Side-chain changes in a minibinder against PncC

The target was the nicotinamide-nucleotide amidohydrolase PncC from Pseudomonadota.

Target sequence: MDNTDGNGAGKAAALYLQEHELVLVTAESCTAGLIASRLASAPGAGRVLESAFVVYDPKAKHRHLGVKKATLERFNLTSEAVAVEMARGALSHSDANLAIANTGVADDTDAAIPAGTQCFAWAFRDGSRTQIFSETKRFNGDRNEIREAAADYALQQIAHYHRRFKA

Starting minibinder sequence: LNLELEEDDDMMDVVAYLIDKMPDYVGSFTFTDADGNTYTFTVSHDGDGHMIIKVEKDGDVYIFETR

Every structure and outcome described here was predicted by computation, and none was measured.

The first mutant, F64W+R67K, was inferior by the score to the starting sequence, which remained the working design. The binder's Phe64, on its fourth strand, had rested against the target's Val84 and Ile132, while its terminal Arg67 had made a backbone hydrogen bond to Ser134 and touched Glu135. The mutant could not be placed reliably on the target. Tryptophan may have been too bulky for the space at position 64, but the two changes were not tested separately.

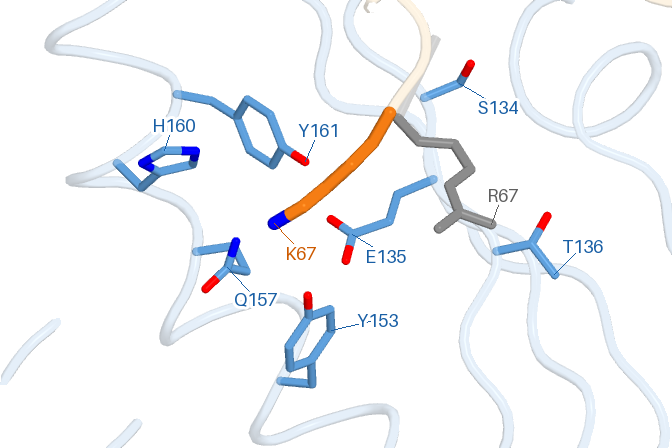
R67K is shown near the target's Ser134, Glu135 and Tyr161, with the old side chain in gray, the new one in orange and target residues in blue. Only one of the repeated predictions is pictured each time, with dashes for its possible hydrogen bonds; only those that persist from model to model count as bonds in the text.

Y62F was level with the working design by the score and was not kept. On the binder's fourth strand, phenylalanine lay against the target's Thr130 just as tyrosine had, which suggested that the hydroxyl group contributed little.

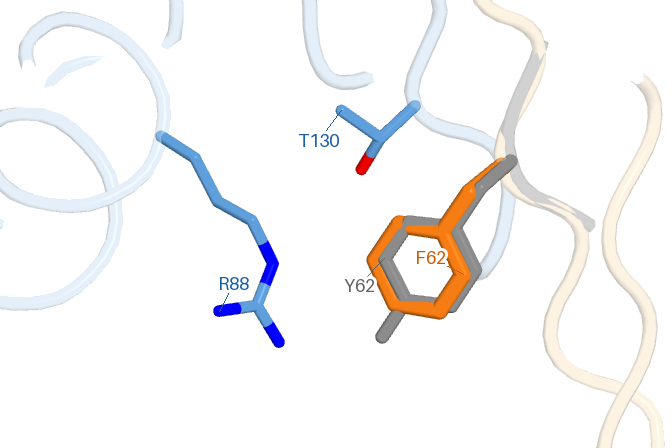
Y62F is shown with the target's Arg88 and Thr130.

Y62E proved far superior by the score and became the working design. Glutamate preserved the contact with the target's Thr130 and also reached Arg88, lying against it and forming a salt bridge. Elsewhere, the binder's Asp13 gained a salt bridge to the target's Arg74 and was no longer close to the like-charged Glu85. The likeliest reading was that an acid could pair with the nearby arginine in a way that neither aromatic ring could.

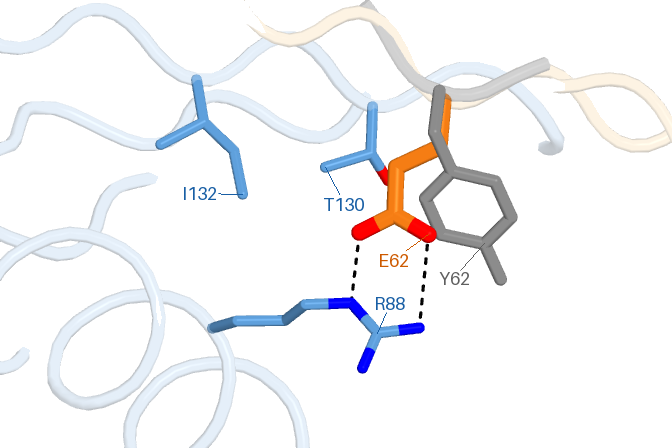
Y62E is shown beside Arg88, Thr130 and Ile132 of the target.

M12N, in the binder's first helix, was far inferior by the score and was discarded. Methionine had packed against the target's Glu85 and Arg88, whereas asparagine offered only a hydrogen bond to Arg88. The neighboring binder residue Asp13 also lost its packing against the target's Lys68 and again came close to Glu85. Long charged side chains have nonpolar stems that a methionine can cover, and one hydrogen bond apparently did not replace that packing.

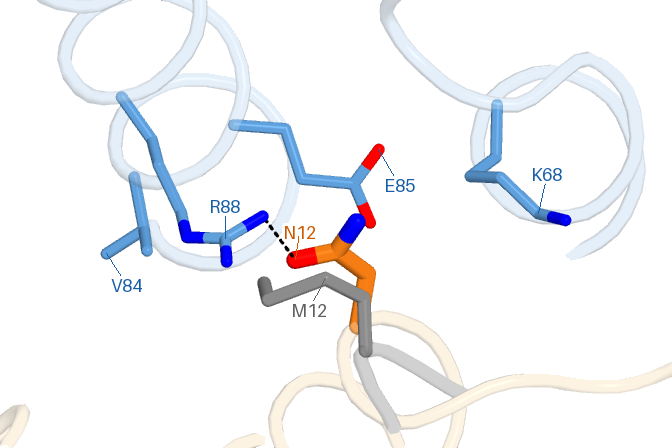
M12N is shown among the target's Lys68, Val84, Glu85 and Arg88.

D13S left the score essentially unchanged, and the aspartate stayed. From the first helix, the binder's Asp13 had formed salt bridges with the target's Lys68 and Arg74, while serine made no lasting contact. Exposed salt bridges often contribute less than their appearance suggests, because the charges are also well accommodated by water. The binder's Asp9 and Asp10 paired with the same two target residues, which may have cushioned the loss.

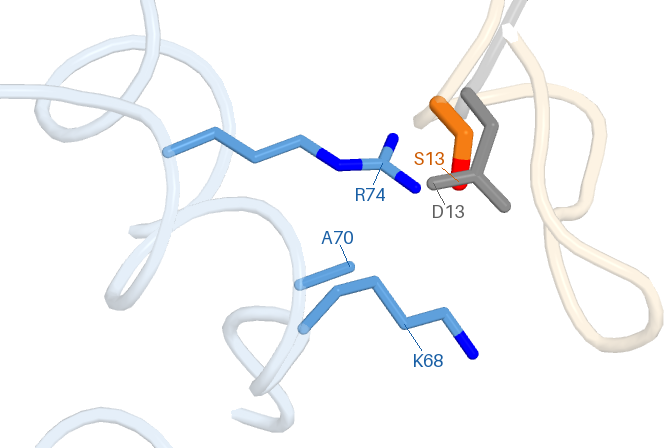
D13S is shown with the target's Lys68, Ala70 and Arg74.

With E62K, the design was far inferior by the score, so Glu62 was retained. The glutamate had contacted the target's Thr130 and paired with Arg88, but the lysine mutant yielded no dependable model of the complex. Repulsion between lysine and Arg88 was the natural inference. It fitted the order seen at this binder position, with the acid ahead of the neutral rings and the base failing to settle on the target.

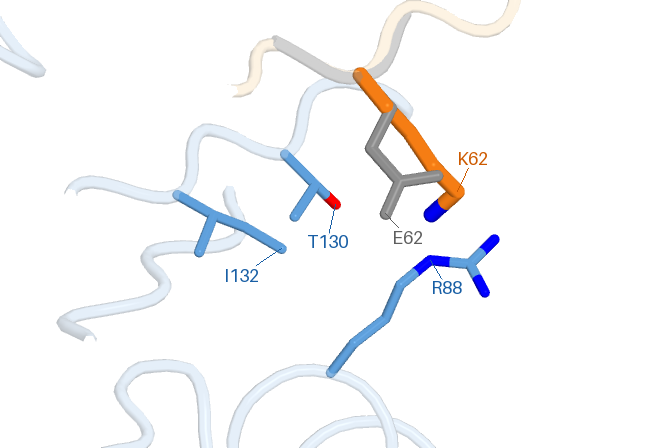
E62K is laid onto the earlier design's pose, beside the target's Arg88, Thr130 and Ile132.

E65I was comparable to the working design by the score and was not adopted. The binder's Glu65 had paired its backbone with the target's Ile132 and Ser134, rested on Phe133 and formed a salt bridge with Arg164. Isoleucine preserved the strand pairing and the Phe133 contact and added packing against Gln131. The salt bridge disappeared, as did a hydrogen bond from the binder's His50 to the same arginine. A branched nonpolar residue suits a strand, and its packing may have offset the lost polar contacts.

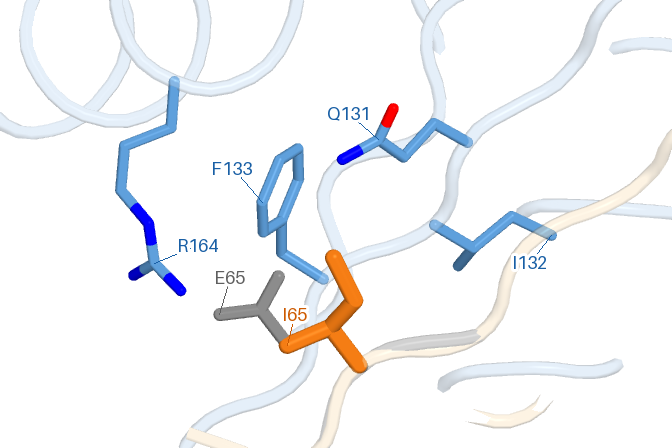
E65I is shown against the target's Gln131, Ile132, Phe133 and Arg164.

D20E was far superior by the score and was carried forward alongside Y62E. In the binder's first helix, Asp20 had touched only the target's Phe75. Glutamate, longer by one methylene group, also packed against Ala81 and hydrogen-bonded to the backbone of Glu80 and Ala81. Meanwhile the binder's Lys21 came into contact with Phe75 as its Ala16 lost contact with that ring. Since the charge was unchanged, reach probably made the difference: backbone amides at the start of a helix, as in this part of the target, are good partners for a carboxylate that can get to them.

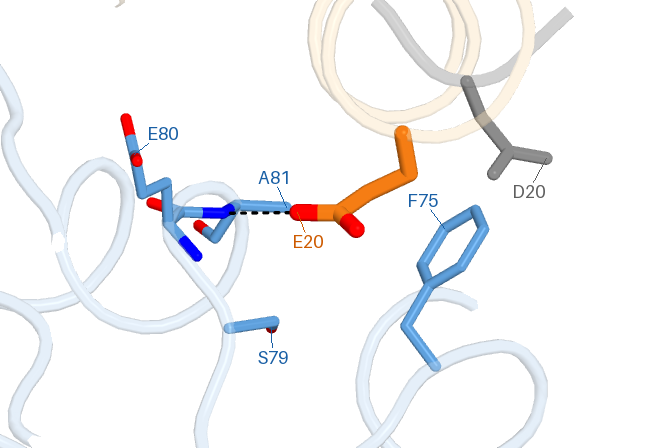
D20E is shown with Phe75, Ser79, Glu80 and Ala81 of the target.

D9A+E62D made no appreciable difference by the score, and neither change was kept. Alanine removed the salt bridge between the binder's loop residue Asp9 and the target's Arg74, although the binder's Glu4 gained a backbone hydrogen bond with that arginine. At binder position 62, aspartate still formed the salt bridge to the target's Arg88 but no longer packed against it. Unless the two changes offset each other, charge mattered more than length there.

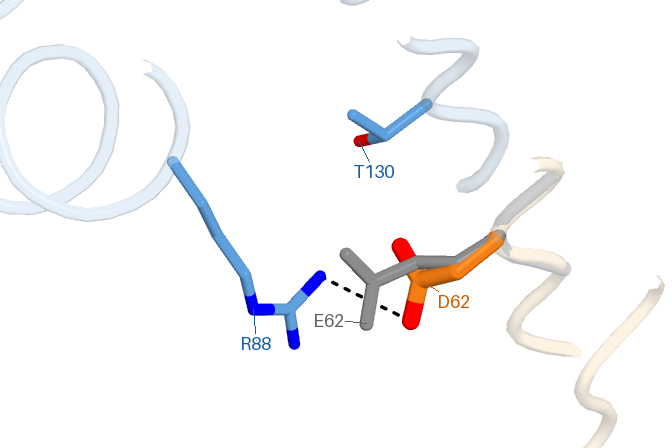
E62D is shown next to the target's Arg88 and Thr130.

D10W came out inferior by the score and was dropped. The binder's Asp10, in the loop before the first helix, had lain against the target's Lys68 and paired with its charge, whereas tryptophan found no stable partner. The binder also lost the salt bridge from its Asp9 to Arg74 and the contact of its Met12 with Lys68. The large ring thus seemed to unsettle its neighbors as well as removing a charge pair.

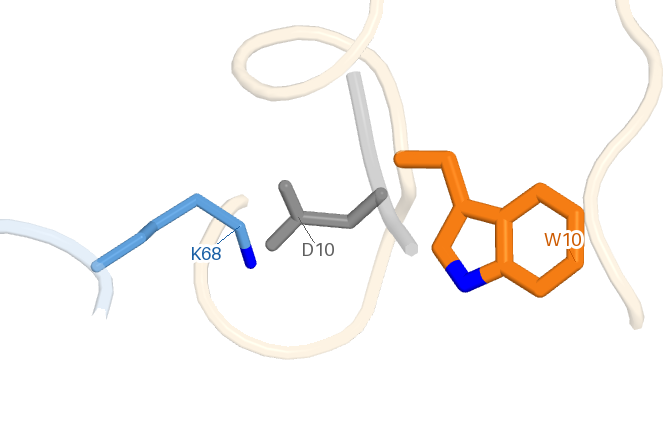
D10W is shown with the target's Lys68.

R67L was neither superior nor inferior by the score, and the working design stood. At the binder's last position, arginine had by this stage only packed against the target's Glu135. Leucine did the same and made a backbone hydrogen bond to Ser134, while the binder's Met12 lost contact with the target's Lys68. A positive side chain at the terminus appeared dispensable.

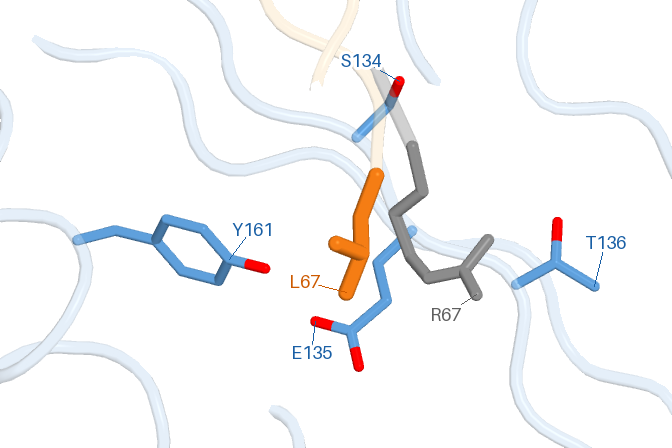
R67L is shown near the target's Ser134, Glu135, Thr136 and Tyr161.

E20I was inferior by the score, so the glutamate remained. Isoleucine at this binder helix position still packed against the target's Phe75 and Ala81, but its side chain could not hydrogen-bond to the backbone of Glu80 and Ala81. With the packing partners preserved and the hydrogen bonds removed, the comparison supported the idea that those bonds were an important part of the advantage of Glu20.

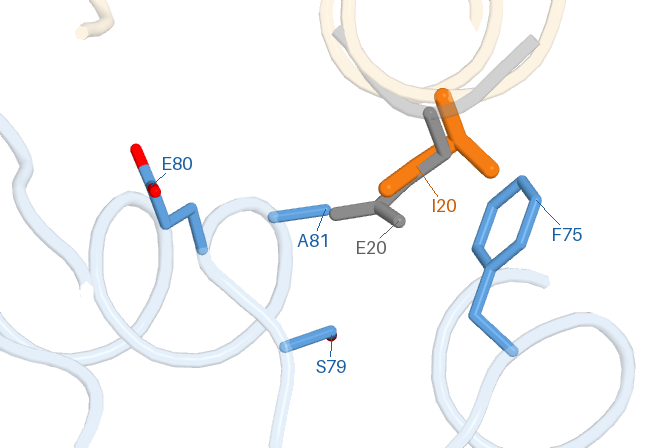
E20I is shown beside the target's Phe75, Ser79, Glu80 and Ala81.

E6R+Y17N was on a par with the working design by the score and was set aside. The binder's loop residue Glu6 had only grazed the target's Arg74. Arginine formed a salt bridge with Glu73 but also brought its positive charge near Arg74, so attraction and repulsion may have cancelled. Position 17, in the binder's first helix, stayed at the fringe of the interface near the target's Phe75 with either side chain.

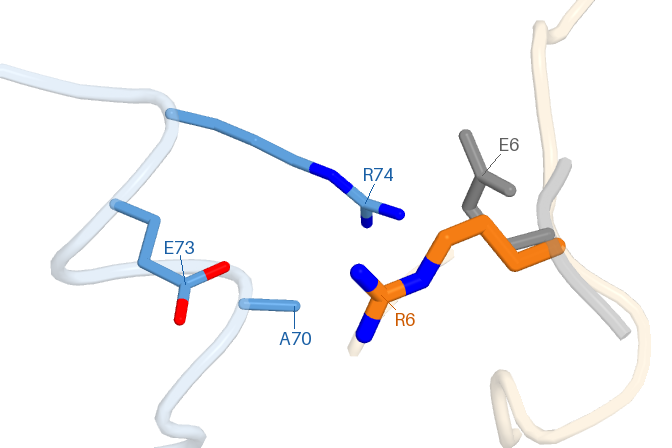
E6R is shown with Ala70, Glu73 and Arg74 of the target.

M11F+E65P was far inferior by the score and was rejected. In the binder's first helix, Phe11 packed against the target's Arg88, which methionine had scarcely reached. In the fourth strand, Pro65 touched the target's Gln131, Ile132 and Phe133 and kept the backbone bond to Ser134, but lost the backbone bond to Ile132, the hydrogen bond to Gln131 and the salt bridge to Arg164. The binder's Met12 and Asp13 also ceased to pack against the target's Lys68. Proline has no amide hydrogen to donate, and isoleucine had been tolerated here without the salt bridge, so broken strand pairing was a plausible cause, although a contribution from M11F could not be excluded.

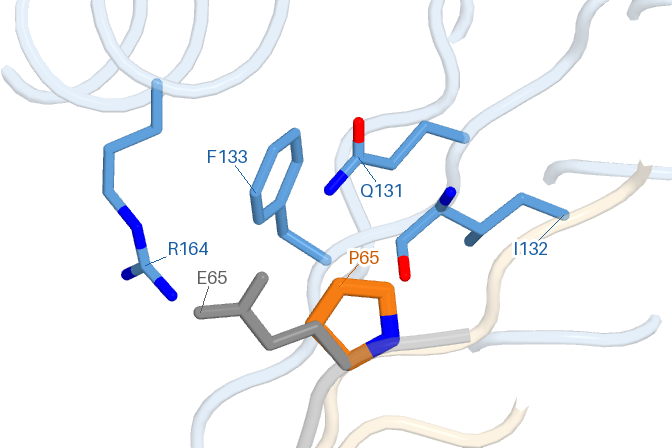
E65P is shown against the target's Gln131, Ile132, Phe133 and Arg164.

By the score, V61A was about equal to the working design, and it was not taken up. The binder's Val61 had made backbone hydrogen bonds with the target's Ser128 and Thr130, while alanine only brushed that stretch. The binder's Met12 and Asp13 again lost their packing against the target's Lys68. The contacts did not explain why these losses cost so little.

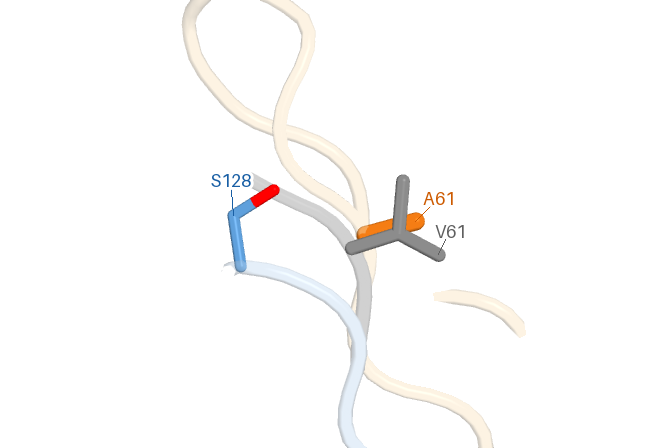
V61A is shown with the target's Ser128.

M12T+F64Y roughly matched the working design by the score and was not retained. Threonine at binder position 12 kept the packing against the target's Lys68 and Glu85 and exchanged packing against Arg88 for a hydrogen bond. The binder's Tyr64 made the same exchange at Arg88 while staying on Val84 and Ile132. The binder's Asp10 and Glu62 lost their packing against Lys68 and Arg88, respectively. Threonine may have been tolerated because, unlike asparagine, it still covered Glu85, but compensation by the tyrosine was also possible.

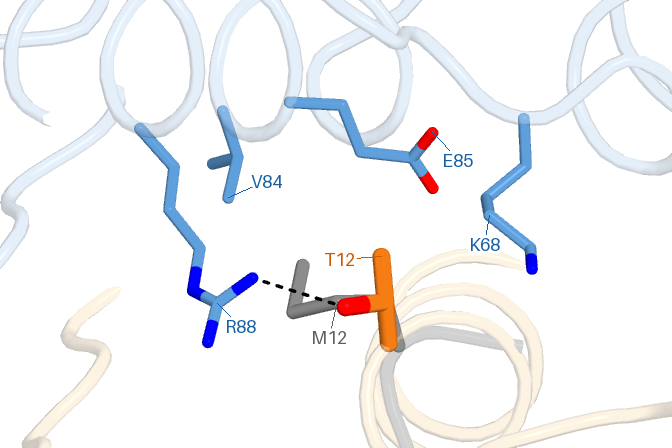
M12T is shown among Lys68, Val84, Glu85 and Arg88 of the target.

T66K+R67H was superior by the score, and both changes entered the working design. At the end of the binder's fourth strand, Thr66 had made only glancing contact with the target's Glu80 and Ser134, whereas the longer, positive lysine formed a salt bridge with Glu80. The binder's His67 gave up the contact that arginine had made with the target's Glu135, settled against Tyr161 and Arg164, and made a backbone hydrogen bond to Ser134. Leucine had made that backbone bond without benefit, so the new charge pair, the ring packing or both were likelier explanations.

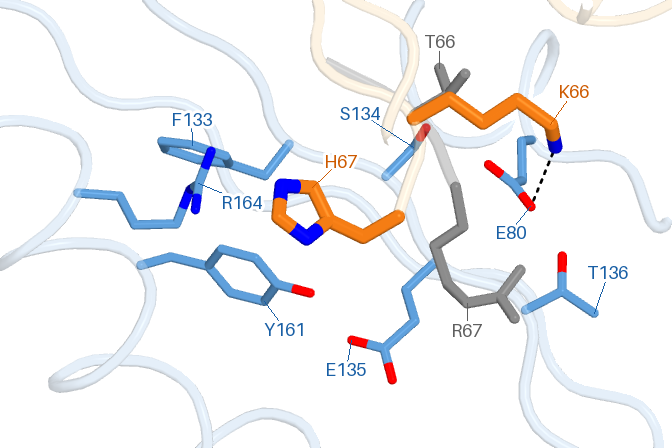
T66K and R67H are shown with target residues including Glu80, Ser134, Glu135, Tyr161 and Arg164.

D9H+D46A was inferior by the score and was not carried forward. Histidine at binder position 9 hardly touched the target's Arg74, and both the salt bridge from that position and the one from the binder's Asp13 to Arg74 were lost. On the binder's second strand, alanine removed the salt bridge between Asp46 and the target's Arg164. Other mutants had each tolerated losing a bridge to one of these arginines, so the cost may have come from the accumulated losses or from Asp46 in particular, which was never changed alone.

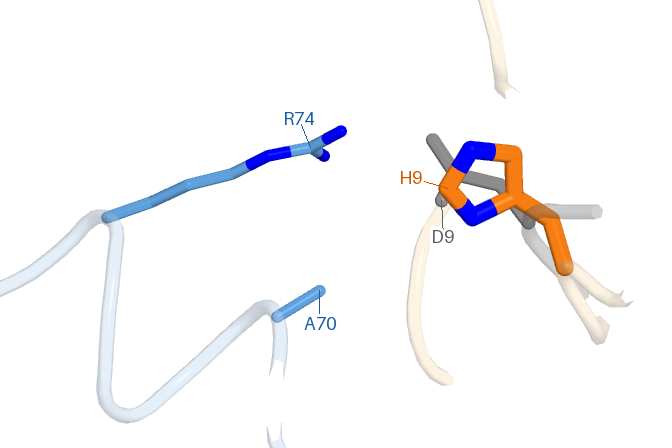
D9H is shown near the target's Ala70 and Arg74.

The best design overall carried D20E+Y62E+T66K+R67H. It was far superior to the starting design by the score, and its interface was predicted with confidence.

Final sequence: LNLELEEDDDMMDVVAYLIEKMPDYVGSFTFTDADGNTYTFTVSHDGDGHMIIKVEKDGDVEIFEKH

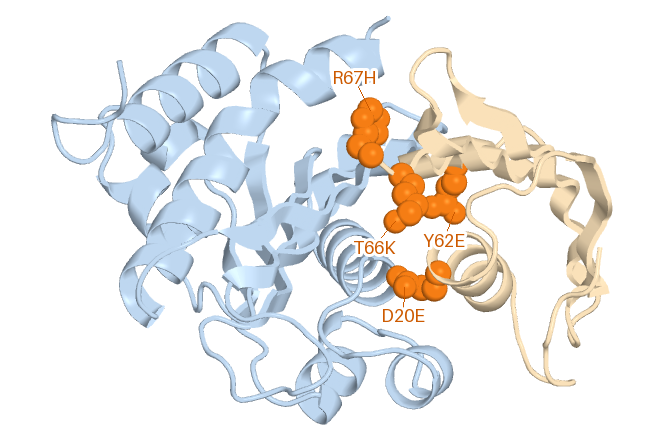
The whole final complex is shown with the target in pale blue, the binder in pale orange and the side chains that differ from the start as orange spheres.

Taken together, the predictions favored a binder whose fourth strand paired its backbone with the target from Ser128 to Ser134, through binder positions 61, 63 and 65 and the terminal residue 67. Along that strand they favored an acid at 62 facing the target's Arg88, and a phenylalanine at 64 over Val84 and Ile132, with tyrosine tolerated in one paired change. Position 65 accepted glutamate or isoleucine. Lysine at 66 and histidine at 67 were favored as a pair, the first reaching the target's Glu80 and the second Tyr161 and Arg164.

On the binder's first helix, the predictions favored glutamate at 20, long enough to hydrogen-bond to the target's backbone at Glu80 and Ala81, and a side chain at 12, such as methionine, that could pack against Glu85. Acids at binder positions 9, 10, 13 and 46 complemented the target's Lys68, Arg74 and Arg164, although those at 9 and 13 each appeared dispensable. The changes to avoid for predicted binding were lysine at 62, asparagine at 12, tryptophan at 10, and a shorter acid or a nonpolar residue at 20. Proline at 65, tryptophan at 64 and the joint removal of the acids at 9 and 46 also looked unfavorable, on the less certain evidence of paired changes.